Side-chain replacements in an antibody against a DUF718 domain protein

The target is a DUF718 domain protein from Pezizomycotina: MAPVRRIAQIVHLKPSAVEAYKECHANVWPEVLQQIKECNIRDYSIFFDNERTLFATFKYVGDDYEADMEKMRANPRVREWWAMTDGMQESPIPGAVSSAEGSGWWKVLDEVFYTD

The starting antibody Fv, with VH and VL each numbered sequentially, is: VH: EVQLVQSGAEVKKPGESLKISCKGSGYDFADYRIGWVRQMPGKGLEWMGDIFPYDSEATYSEKFKVQVTISADKSISTAYLQWSSLKASDTAMYYCARQVFVGASPGDRTADYWGQGTLVTVSS VL: DIVMTQTPLSLSVTPGQPASISCRSSQSLLDSNGNSYLHWYLQKPGQSPQLLIYKASNRFSGVPDRFSGSGSGTDFTLKISRVEAEDVGVYYCSQYLHTPATFGQGTKVEIK

Computed backbone of the complex, before any changes:
């Protein structure tokens, strides 16, 4: 049985986009939700500190993380979704391009504690 | 800065083919739909269709579906509008426009930036 | 197709006076979240259209605050609190919520 990989990430939310961000996540497109599941992402949560920081966590339960992330990036509906949400966000990664291109948009965090 | 730059004016005869272009810059071209809008002389605006350049998925108004082909080449950030056989009634100004989401639903779009237009004149 | 009906089709305004343009859609433009997806464009003479107002009442970047939009569902209004010479052109309402996207007939605004 492959070990479960836990991922935590942050990105900044533009002050002007707070209401729009909450609104779109109340009605996430079915195609985006399906791709998340097909790419072996489970228990996906996004938290907002009511200031500027979005925190995302999820479990990866697949066998090939990079291959599954490539499927995500190749999905036209996911790319269209990311273009919308990227426009609401500011990446904390210097030189970041977008969620779909470059070396990353959400900054990955180190796990410093876990218990079941 | 977002810019859409269209190809120059065209003077054509009925029956000729034509392909006009719309080149985008200042944003990730492949991930935003490009719409095409016709404006006949002295008339209002008509949506013809749009395309998602990443996968070239095009949607057409029924009025224009068999009259034009919408295409894109994301490697050069360019969308195209094409006729196989022009008619005199195709004489018009043609605009491209970038679509962005302004809401949560797939249909919650608006055209935020427009090209300068391409005047197509079809006469004998 | 959603029919967008503008009134008036032509408007002649003394500089510095207010102007008001109405747009009515043949079907509701409310989405599932209660937002009205009605947009306003201005096409100045010899220019391409430019976005003024999106989602009934939100000014696009760089649009002066003398422009305001209001309305919901099927009835919408664009107001210019004090018309200036640079506001001359044709104003269009539009929707994309229901395919195909459609535009109103346009309202030509002129200075007296």
């Amino acid at each position: 049985m492959a070990p479960v990989r836990r991922i935590a990430q942050i990105v900044h939310l533009k002050p002007s986009a707070v209401e729009a961000y909450k609104e779109c996540h109340a009605n996430v497109w079915p195609e985006v939700l399906q791709q998340i599941k097909e790419c072996n992402i489970r228990d996906y949560s996004i938290f907002f500190d009511n200031e500027r920081t979005l925190f995302a966590t999820f479990k990866y339960v697949g066998d090939d993380y990079e291959a599954d992330m490539e499927k995500m990036r190749a999905n036209p509906r996911v790319r269209e979704w990311w273009a919308m949400t990227d426009g609401m966000q500011e990446s904390p990664i210097p030189g970041a391009v977008s969620s779909a291109e470059g070396s990353g948009w959400w900054k990955v965090l180190d796990e410093v504690f876990y218990t079941d | 800065e977002v810019q859409l730059v269209q190809s120059g004016a065209e003077v054509k005869k009925p029956g000729e083919s034509l392909k006009i272009s719309c080149k985008g810059s200042g944003y990730d071209f492949a991930d935003y739909r490009i719409g095409w809008v016709r404006q006949m002389p002295g008339k209002g605006l008509e949506w013809m269709g749009d395309i998602f350049p990443y996968d070239s998925e095009a949607t057409y108004s029924e009025k224009f579906k068999v009259q034009v082909t919408i295409s894109a080449d994301k490697s050069i950030s360019t969308a195209y509008l094409q006729w196989s056989s022009l008619k005199a009634s195709d004489t018009a100004m043609y605009y491209c426009a970038r679509q962005v989401f302004v809401g949560a639903s797939p249909g919650d779009r608006t055209a935020d930036y427009w090209g300068q237009g391409t005047l197509v004149t079809v006469s004998s | 197709d959603i029919v967008m009906t503008q009134t008036p089709l032509s408007l002649s305004v003394t500089p510095g006076q207010p102007a008001s343009i109405s747009c009515r859609s043949s079907q509701s433009l409310l989405d599932s979240n209660g937002n009205s997806y009605l947009h306003w464009y201005l096409q100045k003479p010899g220019q391409s259209p430019q976005l003024l107002i999106y989602k009934a009442s939100n000014r696009f970047s760089g649009v002066p605050d003398r422009f305001s939009g209001s309305g919901s569902g099927t009835d919408f209004t664009l107001k210019i609190s004090r018309v200036e010479a640079e506001d001359v052109g044709v104003y269009y309402c539009s929707q994309y919520l229901h395919t195909p996207a459609t535009f109103g007939q346009g309202t030509k605004v002129e200075i007296k």

Nothing here comes from a binding experiment, and every structure and outcome is a prediction.

Trial 1. How does Y to G at position 54 of VH change affinity for the target?

Result: It probably lowers it sharply. VH Y54 rests against target A74, P76 and R79 and hydrogen-bonds to the A74 backbone. With glycine, no reliable binding arrangement emerges, plausibly because both the ring and its hydroxyl are gone. The starting design remains the parent, the design on which the next trial builds.

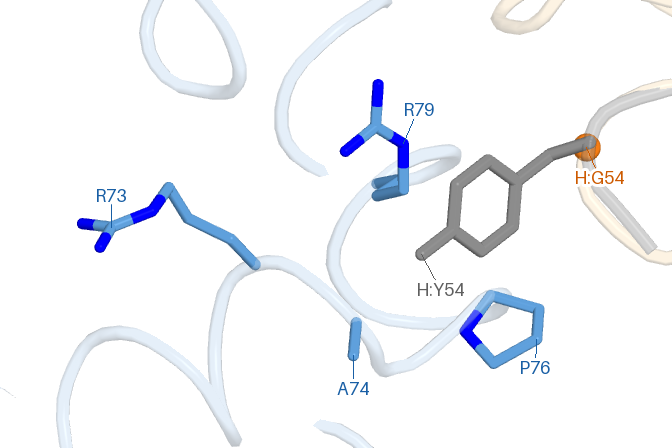
Y to G at VH position 54, overlaid on the parent's pose near target R73, A74, P76 and R79, with the old side chain gray, the new one orange and target residues blue. Throughout, dashed lines are the polar contacts of just the one model drawn; only those that persist from model to model count as bonds in the text.

Trial 2. Do Y to Q at position 32 and A to P at position 104, both in VH, make the complex less stable?

Result: No, it is predicted to become more stable, and this variant becomes the parent. VH P104 keeps alanine's packing against target E23 and C24 and its backbone hydrogen bond to W29. VH Q32 only grazes target A83, where tyrosine packed, and VL N35 loses its hydrogen bond to target E23. These contacts do not explain the gain. Proline may usefully stiffen CDR-H3, but neither replacement is tested alone.

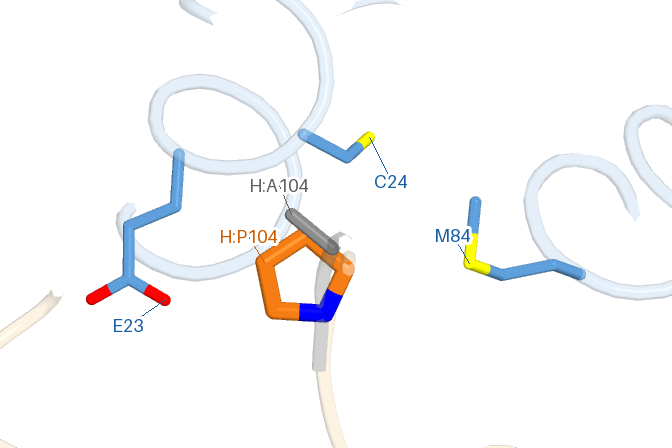
A to P at VH position 104, beside target E23, C24 and M84.

Trial 3. Do F to Y at position 52 of VH and N to Y at position 35 of VL compromise recognition?

Result: Yes, predicted recognition suffers badly, so the parent stays. VH F52 lies against target P76 and E80, while VL N35 just brushes target E23. The variant cannot be placed with confidence. Either the added hydroxyl or the bulkier VL side chain might crowd the interface.

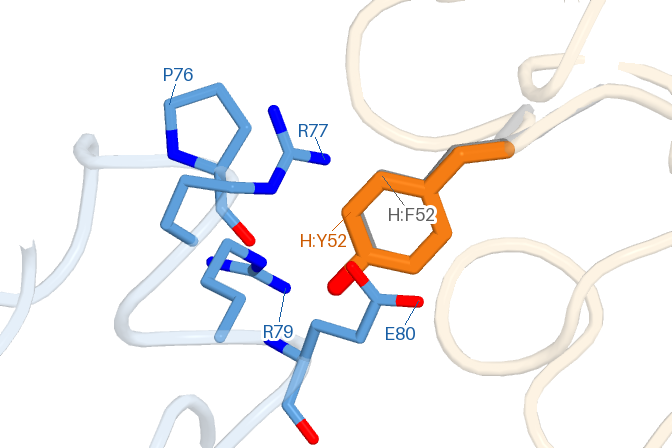
F to Y at VH position 52, overlaid on the parent's pose near target P76, R77, R79 and E80.

Trial 4. What impact do Y to H at position 54 and G to S at position 103, both in VH, have on binding?

Result: Strongly negative, most likely, and neither is kept. In the parent, VH Y54 covers target A74, P76 and R79, and VH G103 lightly touches target M84. The variant has no dependable pose. Histidine may cover that patch less well, or serine may disturb a turn that needs glycine.

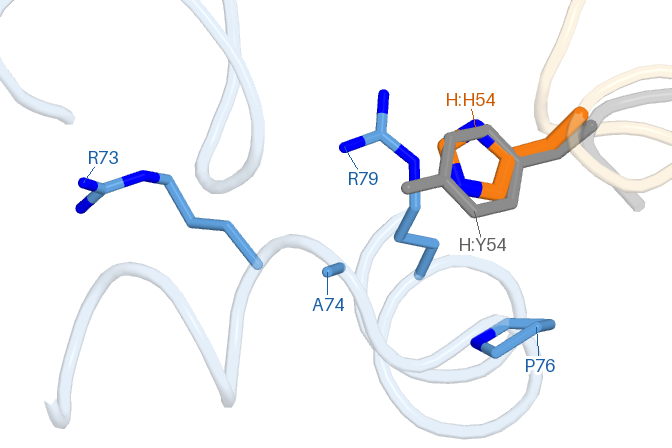
Y to H at VH position 54, beside target R73, A74, P76 and R79.

Trial 5. Is a variant with F to M at position 101 and A to M at position 111 of VH, plus H to N at position 98 and T to L at position 99 of VL, affinity-enhancing, affinity-reducing or neutral?

Result: Affinity-enhancing, by prediction, and all four replacements enter the parent. VH M101 keeps phenylalanine's packing against target W29 and M84 but not E80. The other three positions make no lasting target contact before or after. Elsewhere, VH P104 gains contact with target N27, VL N35 recovers its hydrogen bond to target E23, and VL K55 forms a salt bridge with that same glutamate. The loops may settle differently, though no single replacement can take the credit.

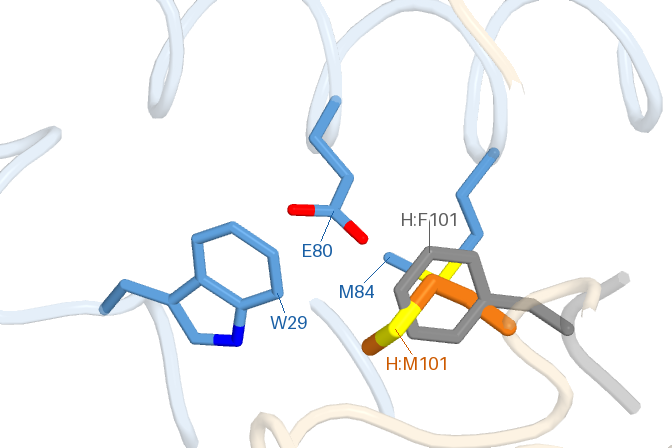
F to M at VH position 101, beside target W29, E80 and M84.

Trial 6. How does affinity respond to D to E at position 31, F to Y at position 52, Y to F at position 54 and R to P at position 109, all in VH?

Result: It probably falls steeply, and the parent stands. VH D31 and R109 form salt bridges with target R79 and E80 respectively, while VH F52 and Y54 pack around target P76. No convincing pose survives the changes. Proline cannot replace arginine's charge, which makes it one suspect among several.

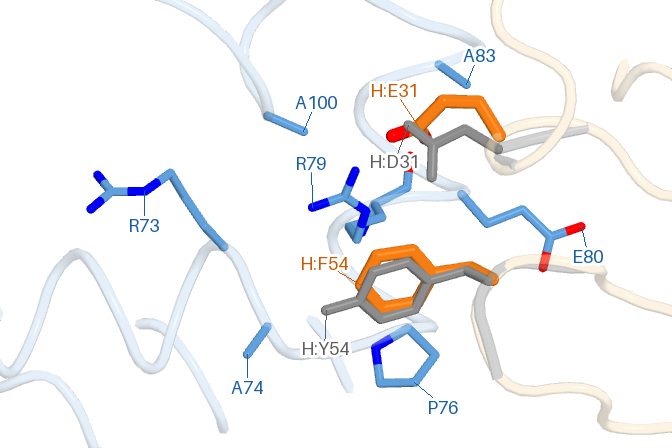
Y to F at VH position 54 and D to E at VH position 31, overlaid on the parent's pose near target A74, P76, R79 and A83.

Trial 7. Do P to N at position 104 and R to A at position 109, both in VH, destabilize the association?

Result: Yes, it is predicted to be far less stable, and both are dropped. VH P104 nestles against target E23, C24 and N27, and VH R109 pairs with target E80. The variant's placement is uncertain. Losing the proline ring, the salt bridge or both could be responsible.

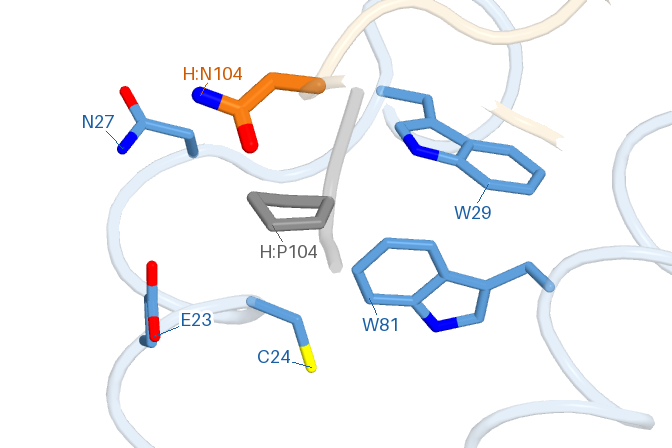
P to N at VH position 104, beside target E23, C24, N27, W29 and W81.

Trial 8. Does A to G at position 101 of VL compromise recognition of the target?

Result: No, predicted recognition improves, and this becomes the parent. Neither residue makes steady contact with the target, so the contacts offer no explanation. Removing the methyl group might let CDR-L3 or its neighbors sit more comfortably.

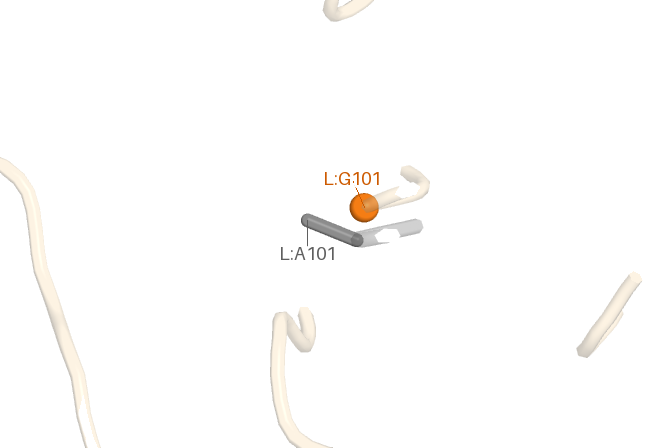
A to G at VL position 101, with no target residue near enough to draw.

Trial 9. How would you describe the impact of R to Y at position 33 of VH on binding?

Result: Very negative, most likely, so arginine stays. VH R33 forms a salt bridge with target E80 while lying near the like-charged target R77. Tyrosine removes the charge, and no trustworthy pose is found. This single replacement suggests that the salt bridge is worth more than the repulsion costs, although the ring may also fit poorly.

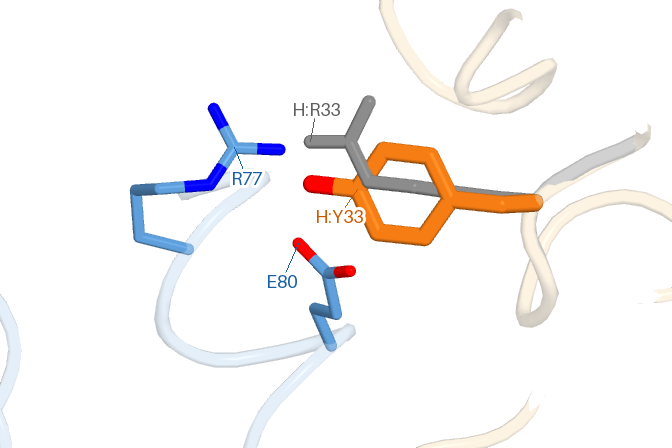
R to Y at VH position 33, overlaid on the parent's pose near target R77 and E80.

Trial 10. Do Q to Y at position 32, Y to F at position 54, D to F at position 55 and P to N at position 104, all in VH, enhance affinity, reduce it or leave it alone?

Result: They are predicted to reduce it greatly, and none is carried forward. In the parent, VH Q32 skims target A83, VH Y54 and D55 meet target P76, and VH P104 sits against target E23, C24 and N27. The variant finds no clear pose, perhaps because both the P76 and E23 patches are disturbed at once.

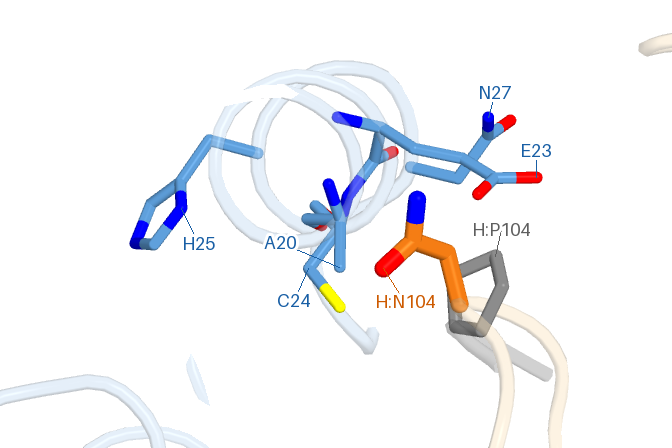
P to N at VH position 104, overlaid on the parent's pose near target A20, E23, C24, H25 and N27.

Trial 11. How does Q to N at position 32 of VH change affinity?

Result: It probably lowers it, and the parent keeps glutamine. Both amides make only glancing contact with target A83. Asparagine is one methylene shorter, but the contacts do not show why that matters.

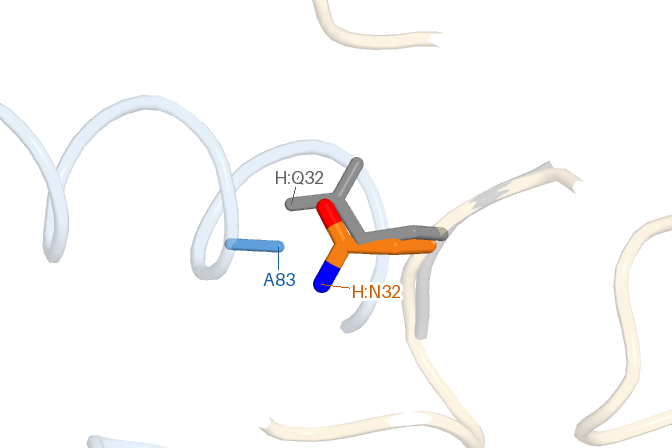
Q to N at VH position 32, beside target A83.

Trial 12. Is the complex less stable with Y to W at position 54 and R to L at position 109 of VH, plus N to D at position 33 and P to R at position 100 of VL?

Result: Yes, its computed stability is much lower, and the parent is unchanged. VH Y54 packs around target P76, VH R109 pairs with target E80, and VL N33 touches target E23, while VL P100 has no persistent contact. The variant cannot be reliably positioned. Leucine forfeits a salt bridge, aspartate may repel target E23 and tryptophan may be too large, but these effects cannot be separated.

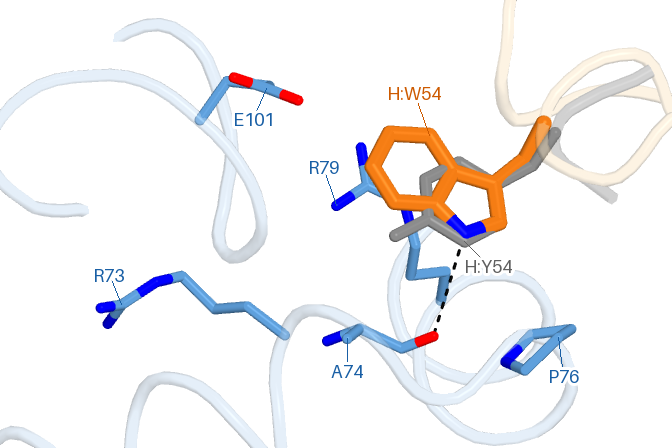
Y to W at VH position 54, beside target R73, A74, P76, R79 and E101.

Trial 13. Does S to F at position 105 of VH compromise recognition?

Result: No, recognition is expected to improve, and phenylalanine joins the parent. Serine only brushes target W29, whereas VH F105 packs against target E23 and N27. Neighboring VH P104 also gains contact with target W81. The ring appears to cover surface that serine cannot reach, a reminder that polar residues also offer carbon atoms for packing.

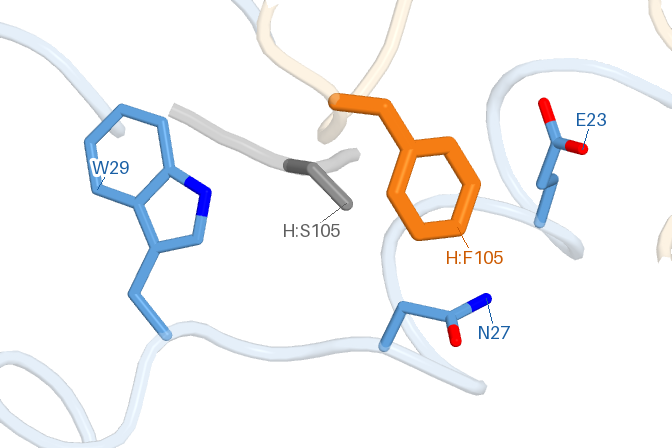
S to F at VH position 105, beside target E23, N27 and W29.

Trial 14. What is the impact of G to L at position 103 of VH on binding?

Result: Severely negative, most likely, so glycine is retained. VH G103 makes faint contact with target C24 and M84, and leucine leaves no credible pose. The position may lack room for a side chain or need glycine's backbone freedom. Either reading fits the earlier serine variant.

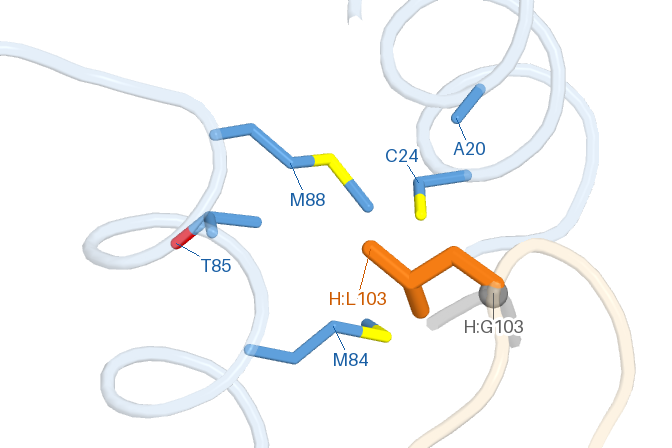
G to L at VH position 103, overlaid on the parent's pose near target A20, C24, M84, T85 and M88.

Trial 15. Is a variant with Y to F at position 54, M to K at position 101, F to S at position 105 and R to G at position 109, all in VH, affinity-enhancing, affinity-reducing or neutral?

Result: It is predicted to be strongly affinity-reducing, and the parent stays. VH F54 still packs against target A74, P76 and R79 but loses the hydrogen bond to A74. VH S105 gives up the packing against target E23 and N27, VH G109 loses the salt bridge to target E80, and VH P104 no longer packs against target W81. There are gains too: VH K101 reaches target W29 and E80 as well as M84, and VL N33 hydrogen-bonds to target N27. Together, the losses seem to outweigh them.

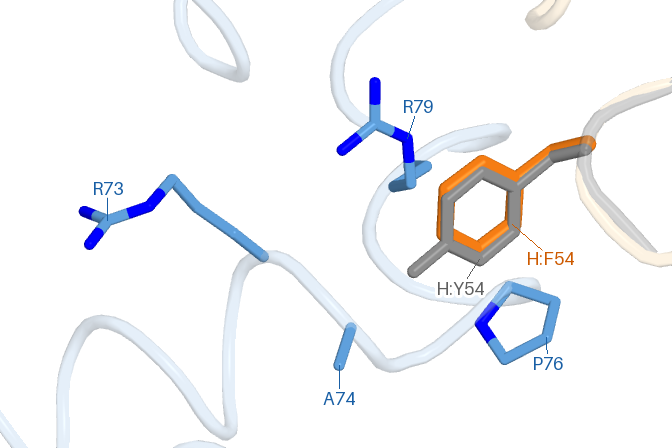
Y to F at VH position 54, beside target R73, A74, P76 and R79.

The best design comes from trial 13 and is predicted to bind far better than the start. It carries VH Q32, M101, P104, F105 and M111, with VL N98, L99 and G101.

Its sequence is: VH: EVQLVQSGAEVKKPGESLKISCKGSGYDFADQRIGWVRQMPGKGLEWMGDIFPYDSEATYSEKFKVQVTISADKSISTAYLQWSSLKASDTAMYYCARQVMVGPFPGDRTMDYWGQGTLVTVSS VL: DIVMTQTPLSLSVTPGQPASISCRSSQSLLDSNGNSYLHWYLQKPGQSPQLLIYKASNRFSGVPDRFSGSGSGTDFTLKISRVEAEDVGVYYCSQYLNLPGTFGQGTKVEIK

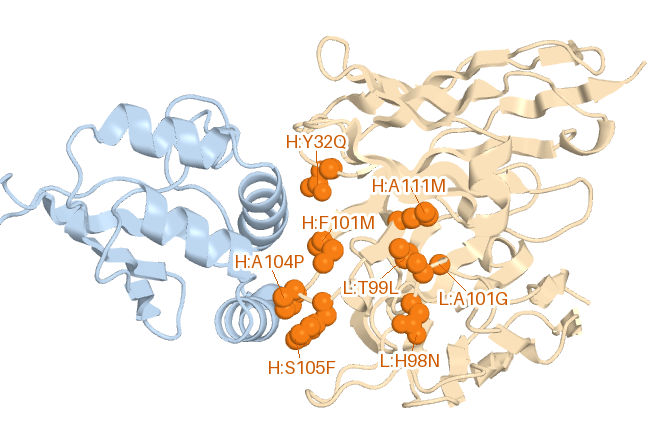
The whole final complex, with the target pale blue, the binder pale orange and side chains that differ from the start as orange spheres.

What does this target want from a binder? Along its helix from A74 to M84, the predictions favor complementary charges and aromatic packing. VH R33 and R109 pair with target E80, and VH D31 pairs with target R79. VH F52 and Y54 pack around target P76, with the tyrosine also hydrogen-bonding to the A74 backbone, while VH M101 lays a hydrophobic chain against target M84. Single replacements support VH R33 and Y54 directly, whereas the case for the others rests on contacts and combined changes.

Around target E23 to W29, the predictions favor glycine at VH position 103, a compact proline at 104 and an aromatic ring at 105, with VL N35 and K55 as polar and positive partners for target E23. They also prefer glutamine to asparagine at VH position 32 and glycine to alanine at VL position 101, for reasons the contacts leave open.

The predictions argue against removing the positive charges facing target E80, stripping the ring from VH position 54 or adding bulk at VH position 103. More tentatively, they discourage placing another acidic side chain beside target E23.